# Tuning an antibody Fv against Geobacillus 3-hydroxybutyryl-CoA dehydrogenase

The binder covers a mostly helical surface of Geobacillus 3-hydroxybutyryl-CoA dehydrogenase, with a short stretch of strand at one edge. Hydrophobic side chains lie there among glutamates and arginines. Nothing here is measured: all structures and binding effects are computed.

Target, possibly one domain of the enzyme: MAETIAVIGAGVMGSGIAQTAAMAGKTVHFYDVSETALQNGLASVEKSLRRFVKAGQLSEQEAEAALGRIRPATGSARRSFCASSLKPGI

Starting Fv, VH and VL: VH: QVQLQQSGAELARPGASVKLSCKATGYDFTMYYMQWVKQRPGQGMEWIGAIYPLTGKTRYTQKFKGKATLTADKSSSTAFMQLRSLASEDSAVYYCARGGRIFSPYRLSYWGQGTTLTVSS VL: QAVVTQESALTTSPGETVTLTCRSSTGAVTDGNGVNWVQEKPDHLFTGLIGGTSNRFPGVPARFSGSLIGDKAALTITGAQTEDEAIYFCALVFDDELVFGGGTKLTVL

Co-folded model of the target and the binder:
């Protein structure tokens, strides 16, 4: 698997992509210009991972590891992903 | 080396507000709860609440709802506690302590050195 | 309001085994109470020892162990050392809140 990907946007679709990639063992750079959007997206991922654990589809340790692979980042208009070092999260 | 470095001693007047800080180093600040604890001589230890820095989610004991506000700044790996409407009973030593991850939040592993708050009329 | 009760003081000697207890006013202590044990040494030096009843935190000496004994949580120090002289707090979870005991002052003579 690719070791690192980027997900641009912390909306519903971006959060779902970030979660799926992290559960598959990828490191995810999870980007939004809004700190609030990132926090909401990460809270959504946490809630979903808790459901997977409750359903017996993940261990608590696996869910914690997946969440730890998601690396949130915010930035100014000047800060953008580097195309050569990160893959778009789509 | 996990370290929690708290801000220096505070002297305040009744009715004022104060904001205490706890800077974390040596671990991923966003992945662990940060706990806050109050210690008064002869009155023991009281849990104030916790924050999960990744999401900003907070929990408070009933006594401290409306008194304390917990925040976290991920970029500086610093947790904050604001105490409002200070009174003499708020004079205490306040600690931050590293909690657990999302499935074991109520841990008290590494502790800061404490911040002494004195509220005097 | 849950009250957490500990012995106010205990005395032991180097090399002896000592057990500190932690009682809940609401009933038997269980794993669901997320038992923590914390050590306070002079000048407000706090160190977490155990969380989740029996899980030692990294760097905590193996002589410290946590368990449930009867209706109580217990911290056992097997082979106490002079540097173990300290105040020991337990903390229990009730309704998503931590509640501390009054602390046990352990003297090692």
């Amino acid at each position: 698997m690719a070791e690192t990907i980027a997900v641009i946007g912390a909306g519903v679709m971006g959060s779902g992509i970030a979660q799926t990639a992290a559960m598959a063992g990828k490191t995810v750079h999870f980007y939004d210009v809004s700190e609030t959007a990132l926090q909401n997206g990460l809270a959504s991922v946490e809630k979903s991972l808790r459901r997977f654990v409750k359903a017996g589809q993940l261990s608590e340790q696996e869910a914690e590891a997946a969440l730890g692979r998601i690396r949130p980042a915010t930035g100014s208009a000047r800060r953008s992903f580097c195309a050569s070092s990160l893959k778009p999260g789509i | 080396q996990v370290q929690l470095q708290q801000s220096g001693a505070e002297l305040a007047r009744p009715g004022a507000s104060v904001k205490l800080s706890c800077k974390a180093t040596g671990y991923d600040f966003t992945m662990y709860y940060m706990q806050w604890v109050k210690q008064r001589p002869g009155q023991g230890m009281e849990w104030i609440g916790a924050i999960y820095p990744l999401t900003g989610k907070t929990r408070y004991t009933q006594k401290f709802k409306g008194k304390a506000t917990l925040t976290a700044d991920k970029s500086s790996s610093t947790a904050f506690m604001q105490l409002r409407s200070l009174a003499s009973e708020d004079s205490a030593v306040y600690y931050c302590a590293r909690g657990g991850r999302i499935f074991s939040p109520y841990r008290l592993s590494y502790w800061g050195q404490g911040t002494t708050l004195t509220v005097s009329s | 309001q849950a009250v957490v009760t500990q012995e106010s003081a205990l005395t032991t000697s180097p090399g002896e085994t000592v057990t500190l207890t932690c009682r809940s006013s609401t009933g038997a202590v269980t794993d669901g109470n997320g038992v923590n044990w914390v050590q306070e040494k002079p000048d407000h030096l706090f160190t977490g020892l155990i969380g989740g009843t029996s899980n030692r935190f990294p760097g905590v000496p193996a002589r410290f162990s946590g368990s449930l004994i009867g209706d109580k949580a217990a911290l056992t120090i097997t082979g106490a050392q002079t540097e173990d002289e300290a105040i020991y707090f337990c903390a229990l979870v009730f309704d998503d809140e931590l509640v501390f005991g009054g602390g046990t002052k352990l003297t090692v003579l």

Numbering runs sequentially along each chain. Binder residues are marked VH, and all other numbered residues are the target's. Each step starts from the best design so far.

## 1. VH Arg101→Ser

VH Arg101, in CDR-H3, lies against Glu64. With serine there, predicted affinity falls sharply, and the model cannot place the binder reliably. Serine probably lacks the reach and positive charge that suit this acidic neighbor.

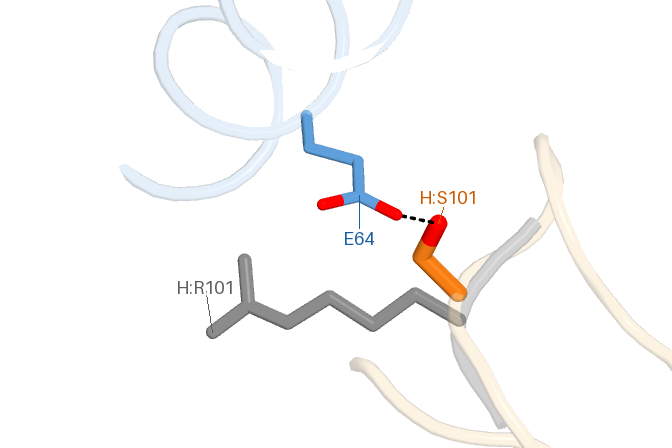
VH Arg101→Ser beside Glu64, with the old side chain gray, the new one orange and target residues blue. These views use one predicted model apiece and draw its polar contacts as dashes; the text counts only contacts that most of the models share.

## 2. VH Met31→Leu

In CDR-H1, VH Met31 touches Leu67 and Gly68. Leucine is expected to help and is carried forward. It touches only Gly68, while VH Arg101 gains a hydrogen bond to the Glu64 backbone. A less flexible hydrophobic side chain may seat the neighboring loops better.

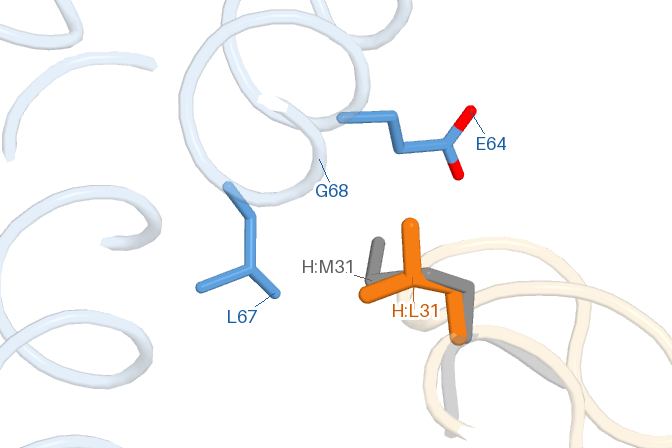
VH Met31→Leu with Glu64, Leu67 and Gly68.

## 3. VH Leu31→Glu/Phe103→Leu

VH Leu31 meets Gly68. VH Phe103, in CDR-H3, rests against Arg50, Val53, Glu60, Ala63 and Glu64, and its backbone hydrogen-bonds to Glu64. The pair is predicted to be very damaging, leaving no dependable binding geometry. Either a charge beside a nonpolar patch or the loss of the ring could be responsible.

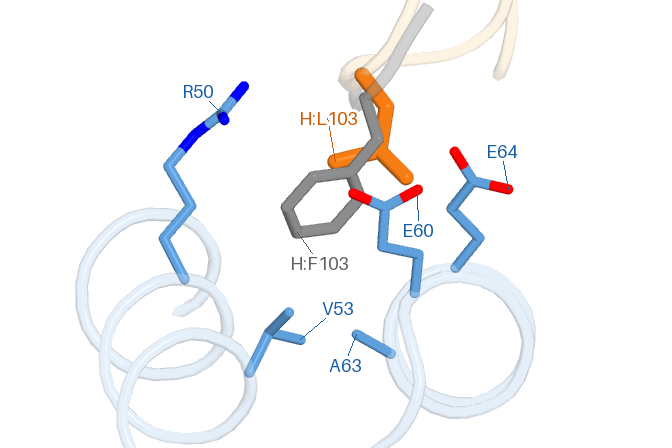
VH Phe103→Leu overlaid on the earlier pose, with Arg50, Val53, Glu60, Ala63 and Glu64.

## 4. VH Ile102→Leu

VH Ile102 contacts Glu46 and Leu67, with a backbone hydrogen bond to Arg50. The modelled interaction gets stronger with leucine, which stays. The new residue lies against Glu46 and Arg50, without the Leu67 contact or hydrogen bond in this model. Moving the branch away from the backbone may fit their aliphatic stems better.

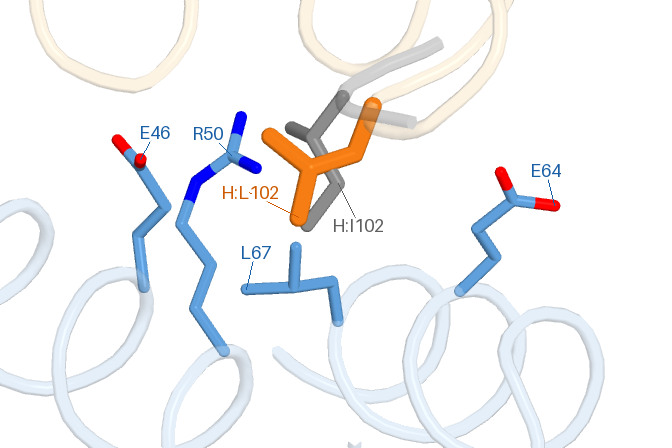
VH Ile102→Leu among Glu46, Arg50, Glu64 and Leu67.

## 5. VH Leu54→Trp

VH Leu54, in CDR-H2, sits against Leu42, Leu67 and Pro72. The tryptophan variant is less likely to bind, by the model, and is set aside. It keeps both leucine contacts, trades Pro72 for Ile70 and hydrogen-bonds to the Leu42 backbone, while VH Leu102 gains a backbone bond to Arg50. These contacts do not explain the decline, though the ring may be too bulky.

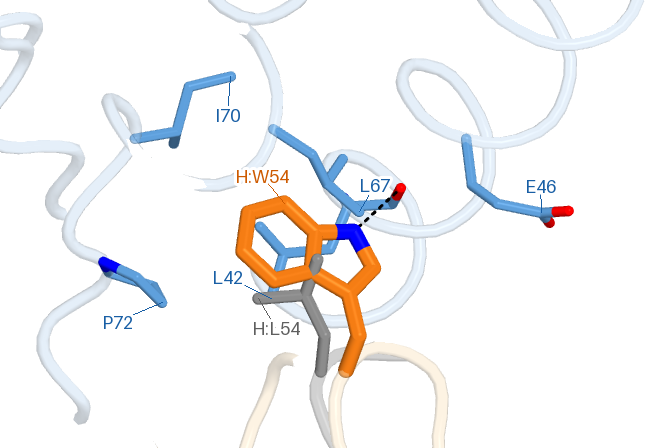
VH Leu54→Trp with Leu42, Glu46, Leu67, Ile70 and Pro72.

## 6. VH Phe103→Asp

VH Phe103 bridges from Arg50 and Val53 to Glu60, Ala63 and Glu64. Aspartate is expected to hurt badly, and no trustworthy complex emerges. It removes a broad nonpolar surface and probably brings negative charge too near the glutamates.

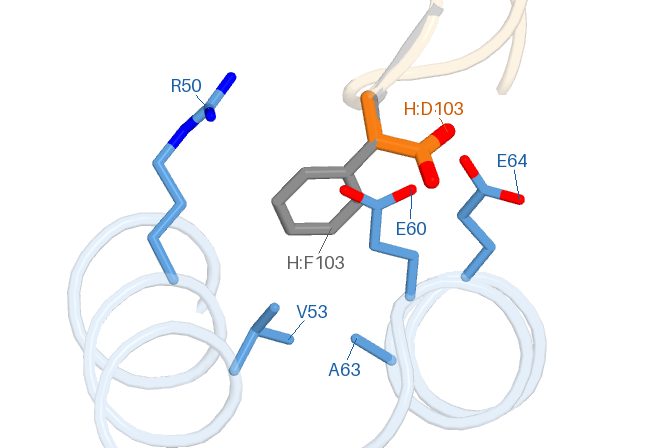
VH Phe103→Asp overlaid on the earlier pose, with Arg50, Val53, Glu60, Ala63 and Glu64.

## 7. VH Tyr52→Lys/Lys57→Ser

In CDR-H2, VH Tyr52 grazes Glu46 and Leu67, and VH Lys57 forms a salt bridge with Glu46. Predicted affinity falls steeply, and the binder's placement becomes uncertain. The new lysine apparently cannot make up for the lost ring and salt bridge, although the two effects cannot be separated.

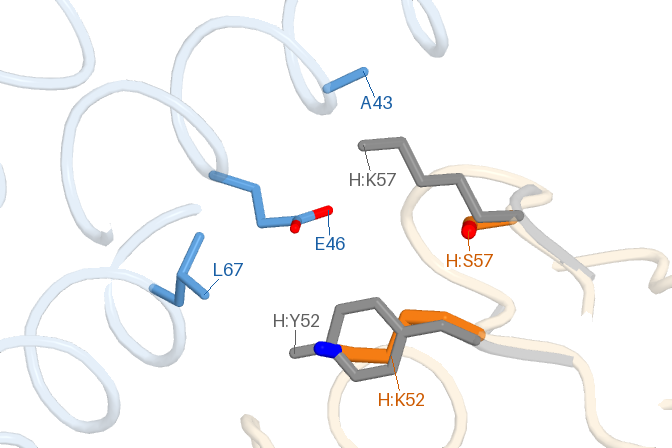
VH Tyr52→Lys/Lys57→Ser overlaid on the earlier pose, near Ala43, Glu46 and Leu67.

## 8. VH Leu31→Tyr/Leu54→Ile

In the best design so far, VH Leu31 touches Leu67 and Gly68, and VH Leu54 touches Leu42, Leu67 and Pro72. Predicted affinity rises, and both substitutions are kept.

VH Tyr31 retains those contacts and adds a hydrogen bond to the Ile70 backbone. VH Ile54 holds the two leucines but releases Pro72, while VH Leu102 gains contact with Glu64 and a backbone bond to Arg50. Tyrosine's reach to the strand is a plausible benefit, but neither substitution can claim the gain alone.

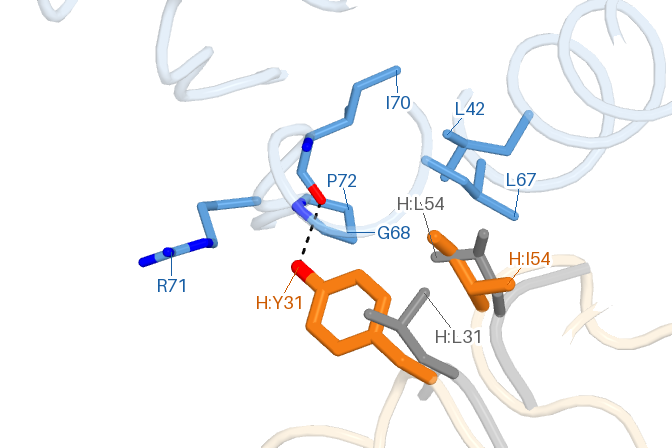
VH Leu31→Tyr/Leu54→Ile with Leu42, Leu67, Gly68, Ile70, Arg71 and Pro72.

## 9. VH Asp28→Ile

VH Asp28, in CDR-H1, has no lasting contact with the target. With isoleucine, the modelled interaction gets much weaker, so aspartate remains. The added contact with Arg71 does not account for this. Aspartate may support the loop's shape or attract that arginine from a distance.

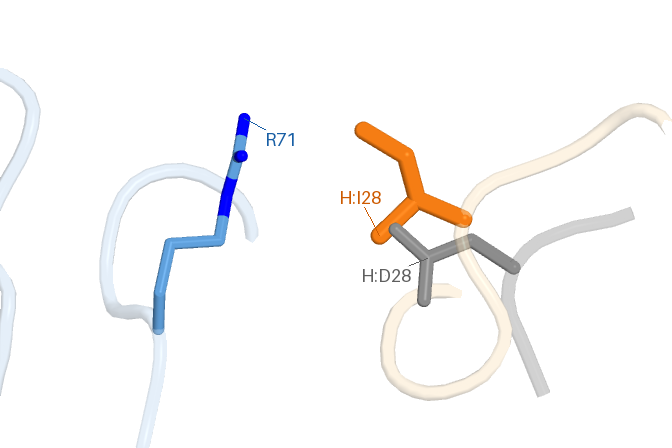
VH Asp28→Ile beside Arg71.

## 10. VH Tyr31→Val

VH Tyr31 covers Leu67 and Gly68 and bonds to the Ile70 backbone. Valine is expected to hurt and is not kept. It touches only Leu67, and VH Leu102 loses contact with Glu64 and Leu67. A short, branched side chain seems unable to span this patch.

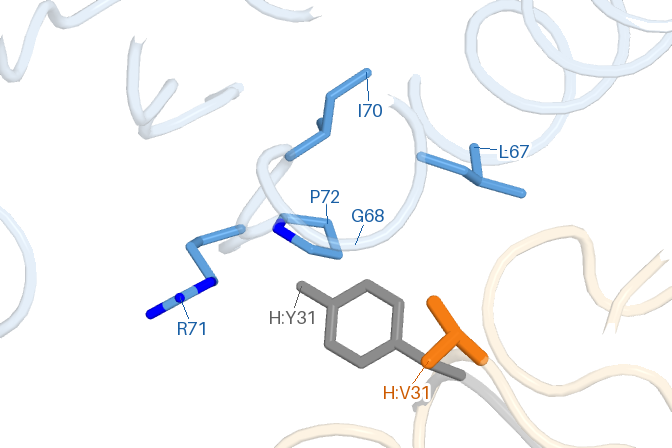
VH Tyr31→Val with Leu67, Gly68, Ile70, Arg71 and Pro72.

## 11. VH Gly56→Asp

VH Gly56, in CDR-H2, only brushes Gln39. Aspartate is predicted to be damaging, so glycine stays. The new side chain touches and hydrogen-bonds to Gln39 but sits close to Glu35. Framework residue VH Lys74 loses its Glu35 salt bridge and Pro72 contact, and VH Thr55 leaves Ala43. Charge repulsion likely outweighs the new bond.

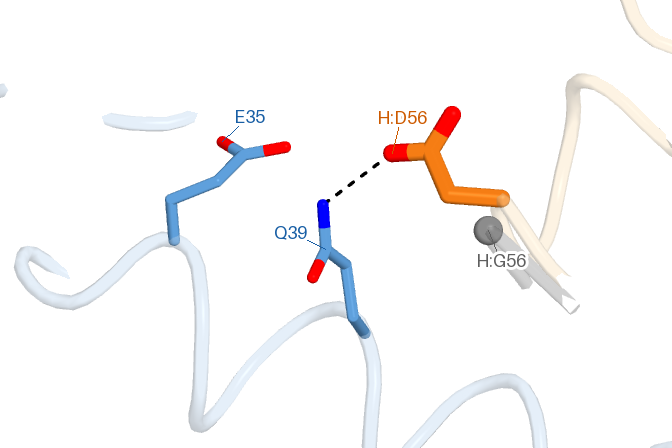
VH Gly56→Asp near Glu35 and Gln39.

## 12. VH Asp28→Ile/Tyr52→Phe

VH Asp28 makes no steady contact, while VH Tyr52 leans on Leu67. The modelled interaction gets weaker, and the pair is dropped.

VH Phe52 still meets Leu67, and VH Ile28 skims Arg71. VH Tyr31 loses Leu67 and moves its hydrogen bond from the Ile70 backbone to that of Gly68, and VH Thr55 loses Ala43. Since VH Asp28→Ile alone fares worse still, the phenylalanine need not be at fault.

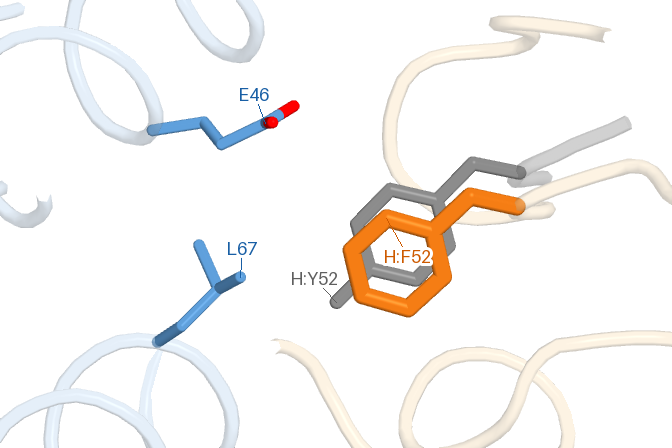
VH Tyr52→Phe with Glu46 and Leu67.

## 13. VH Phe103→Arg

VH Phe103 now lies against Arg50, Val53, Glu60 and Glu64, keeping its backbone bond to Glu64. The arginine variant is far less likely to bind, by the model, which finds no convincing orientation for it. Despite the nearby glutamates, this site seems to favor nonpolar packing, and Arg50 may repel the added charge.

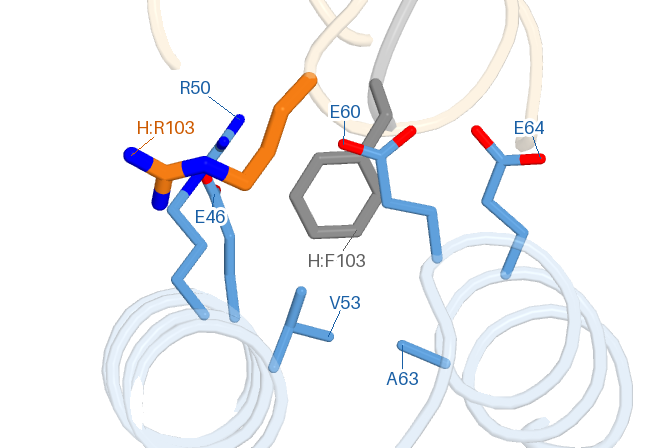
VH Phe103→Arg overlaid on the earlier pose, with Glu46, Arg50, Val53, Glu60, Ala63 and Glu64.

## 14. VH Phe103→Ser

Here serine replaces the same ring, which covers Val53 and its charged neighbors. Predicted affinity falls a long way, with no reliable arrangement of the complex. Serine is uncharged, so the loss of hydrophobic bulk is the likeliest cause common to these variants.

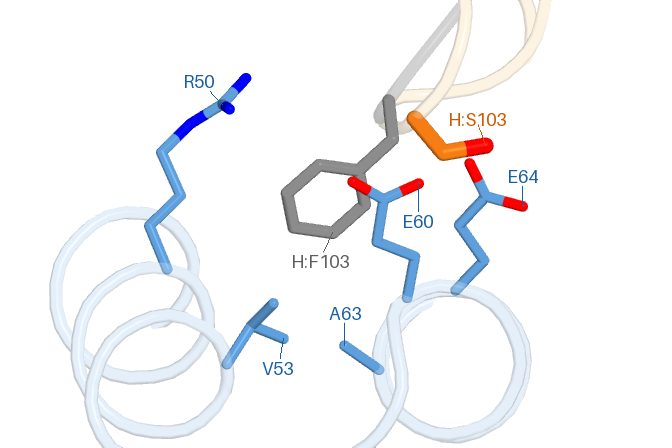
VH Phe103→Ser overlaid on the earlier pose, with Arg50, Val53, Glu60, Ala63 and Glu64.

## 15. VH Lys57→Leu

VH Lys57 touches Ala43 and pairs with Glu46. Leucine is predicted to be highly damaging and is not adopted.

The binder shifts, bringing VH Leu57 against Leu42 and Ala43. VH Ile54 reaches Gly68, VH Thr55 reaches Leu67, and the VH Gly56 backbone bonds to Gln39, but VH Tyr31 loses Leu67, Gly68 and Ile70. The salt bridge probably holds the binder in register, which also fits step 7.

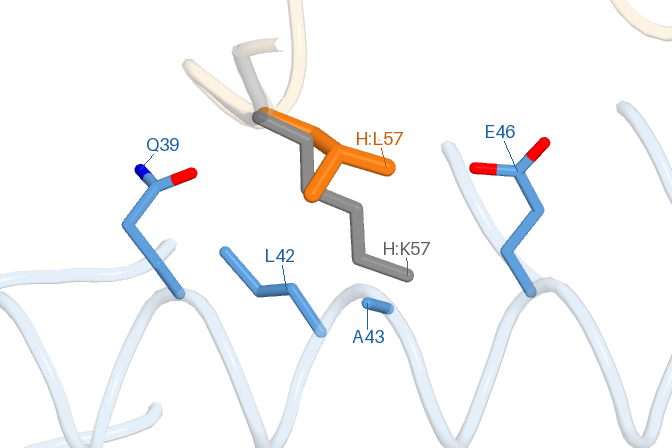
VH Lys57→Leu with the old binder overlaid on the new pose, near Gln39, Leu42, Ala43 and Glu46.

## What this target wants

The best design overall comes from step 8 and carries VH Met31→Tyr/Leu54→Ile/Ile102→Leu. Its predicted binding is far stronger than the starting design's, with moderate confidence in the interface.

Final Fv: VH: QVQLQQSGAELARPGASVKLSCKATGYDFTYYYMQWVKQRPGQGMEWIGAIYPITGKTRYTQKFKGKATLTADKSSSTAFMQLRSLASEDSAVYYCARGGRLFSPYRLSYWGQGTTLTVSS VL: QAVVTQESALTTSPGETVTLTCRSSTGAVTDGNGVNWVQEKPDHLFTGLIGGTSNRFPGVPARFSGSLIGDKAALTITGAQTEDEAIYFCALVFDDELVFGGGTKLTVL

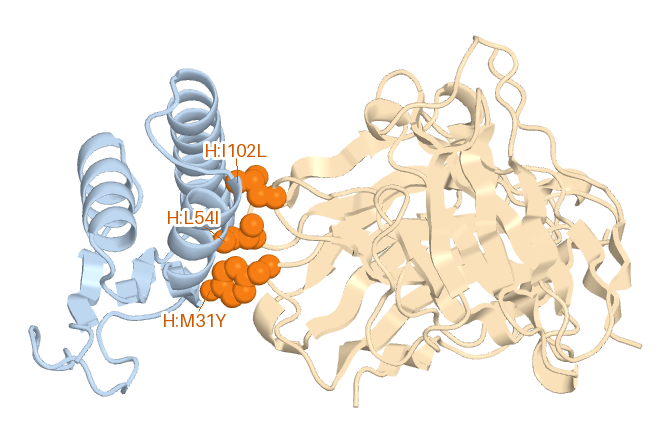
The final complex, with the target pale blue, the binder pale orange and side chains that differ from the start as orange spheres.

VH carries the modelled interface, with no VL contacts. In CDR-H3, the predictions favor VH Arg101 beside Glu64, VH Leu102 against Glu46 and Arg50, and the ring of VH Phe103 over Val53. Around Leu42 and Leu67, they favor a medium-sized aliphatic residue such as VH Ile54, with VH Tyr31 reaching the Ile70 backbone. They also favor keeping VH Lys57 paired with Glu46 and VH Asp28 in place, while VH Lys74 supplies a salt bridge to Glu35.

The predictions argue against small polar or charged replacements for VH Phe103, tryptophan at VH 54, valine at VH 31 and an acid at VH 56 near Glu35. Here, an extra contact is not expected to pay if it costs a salt bridge or unsettles the surrounding packing.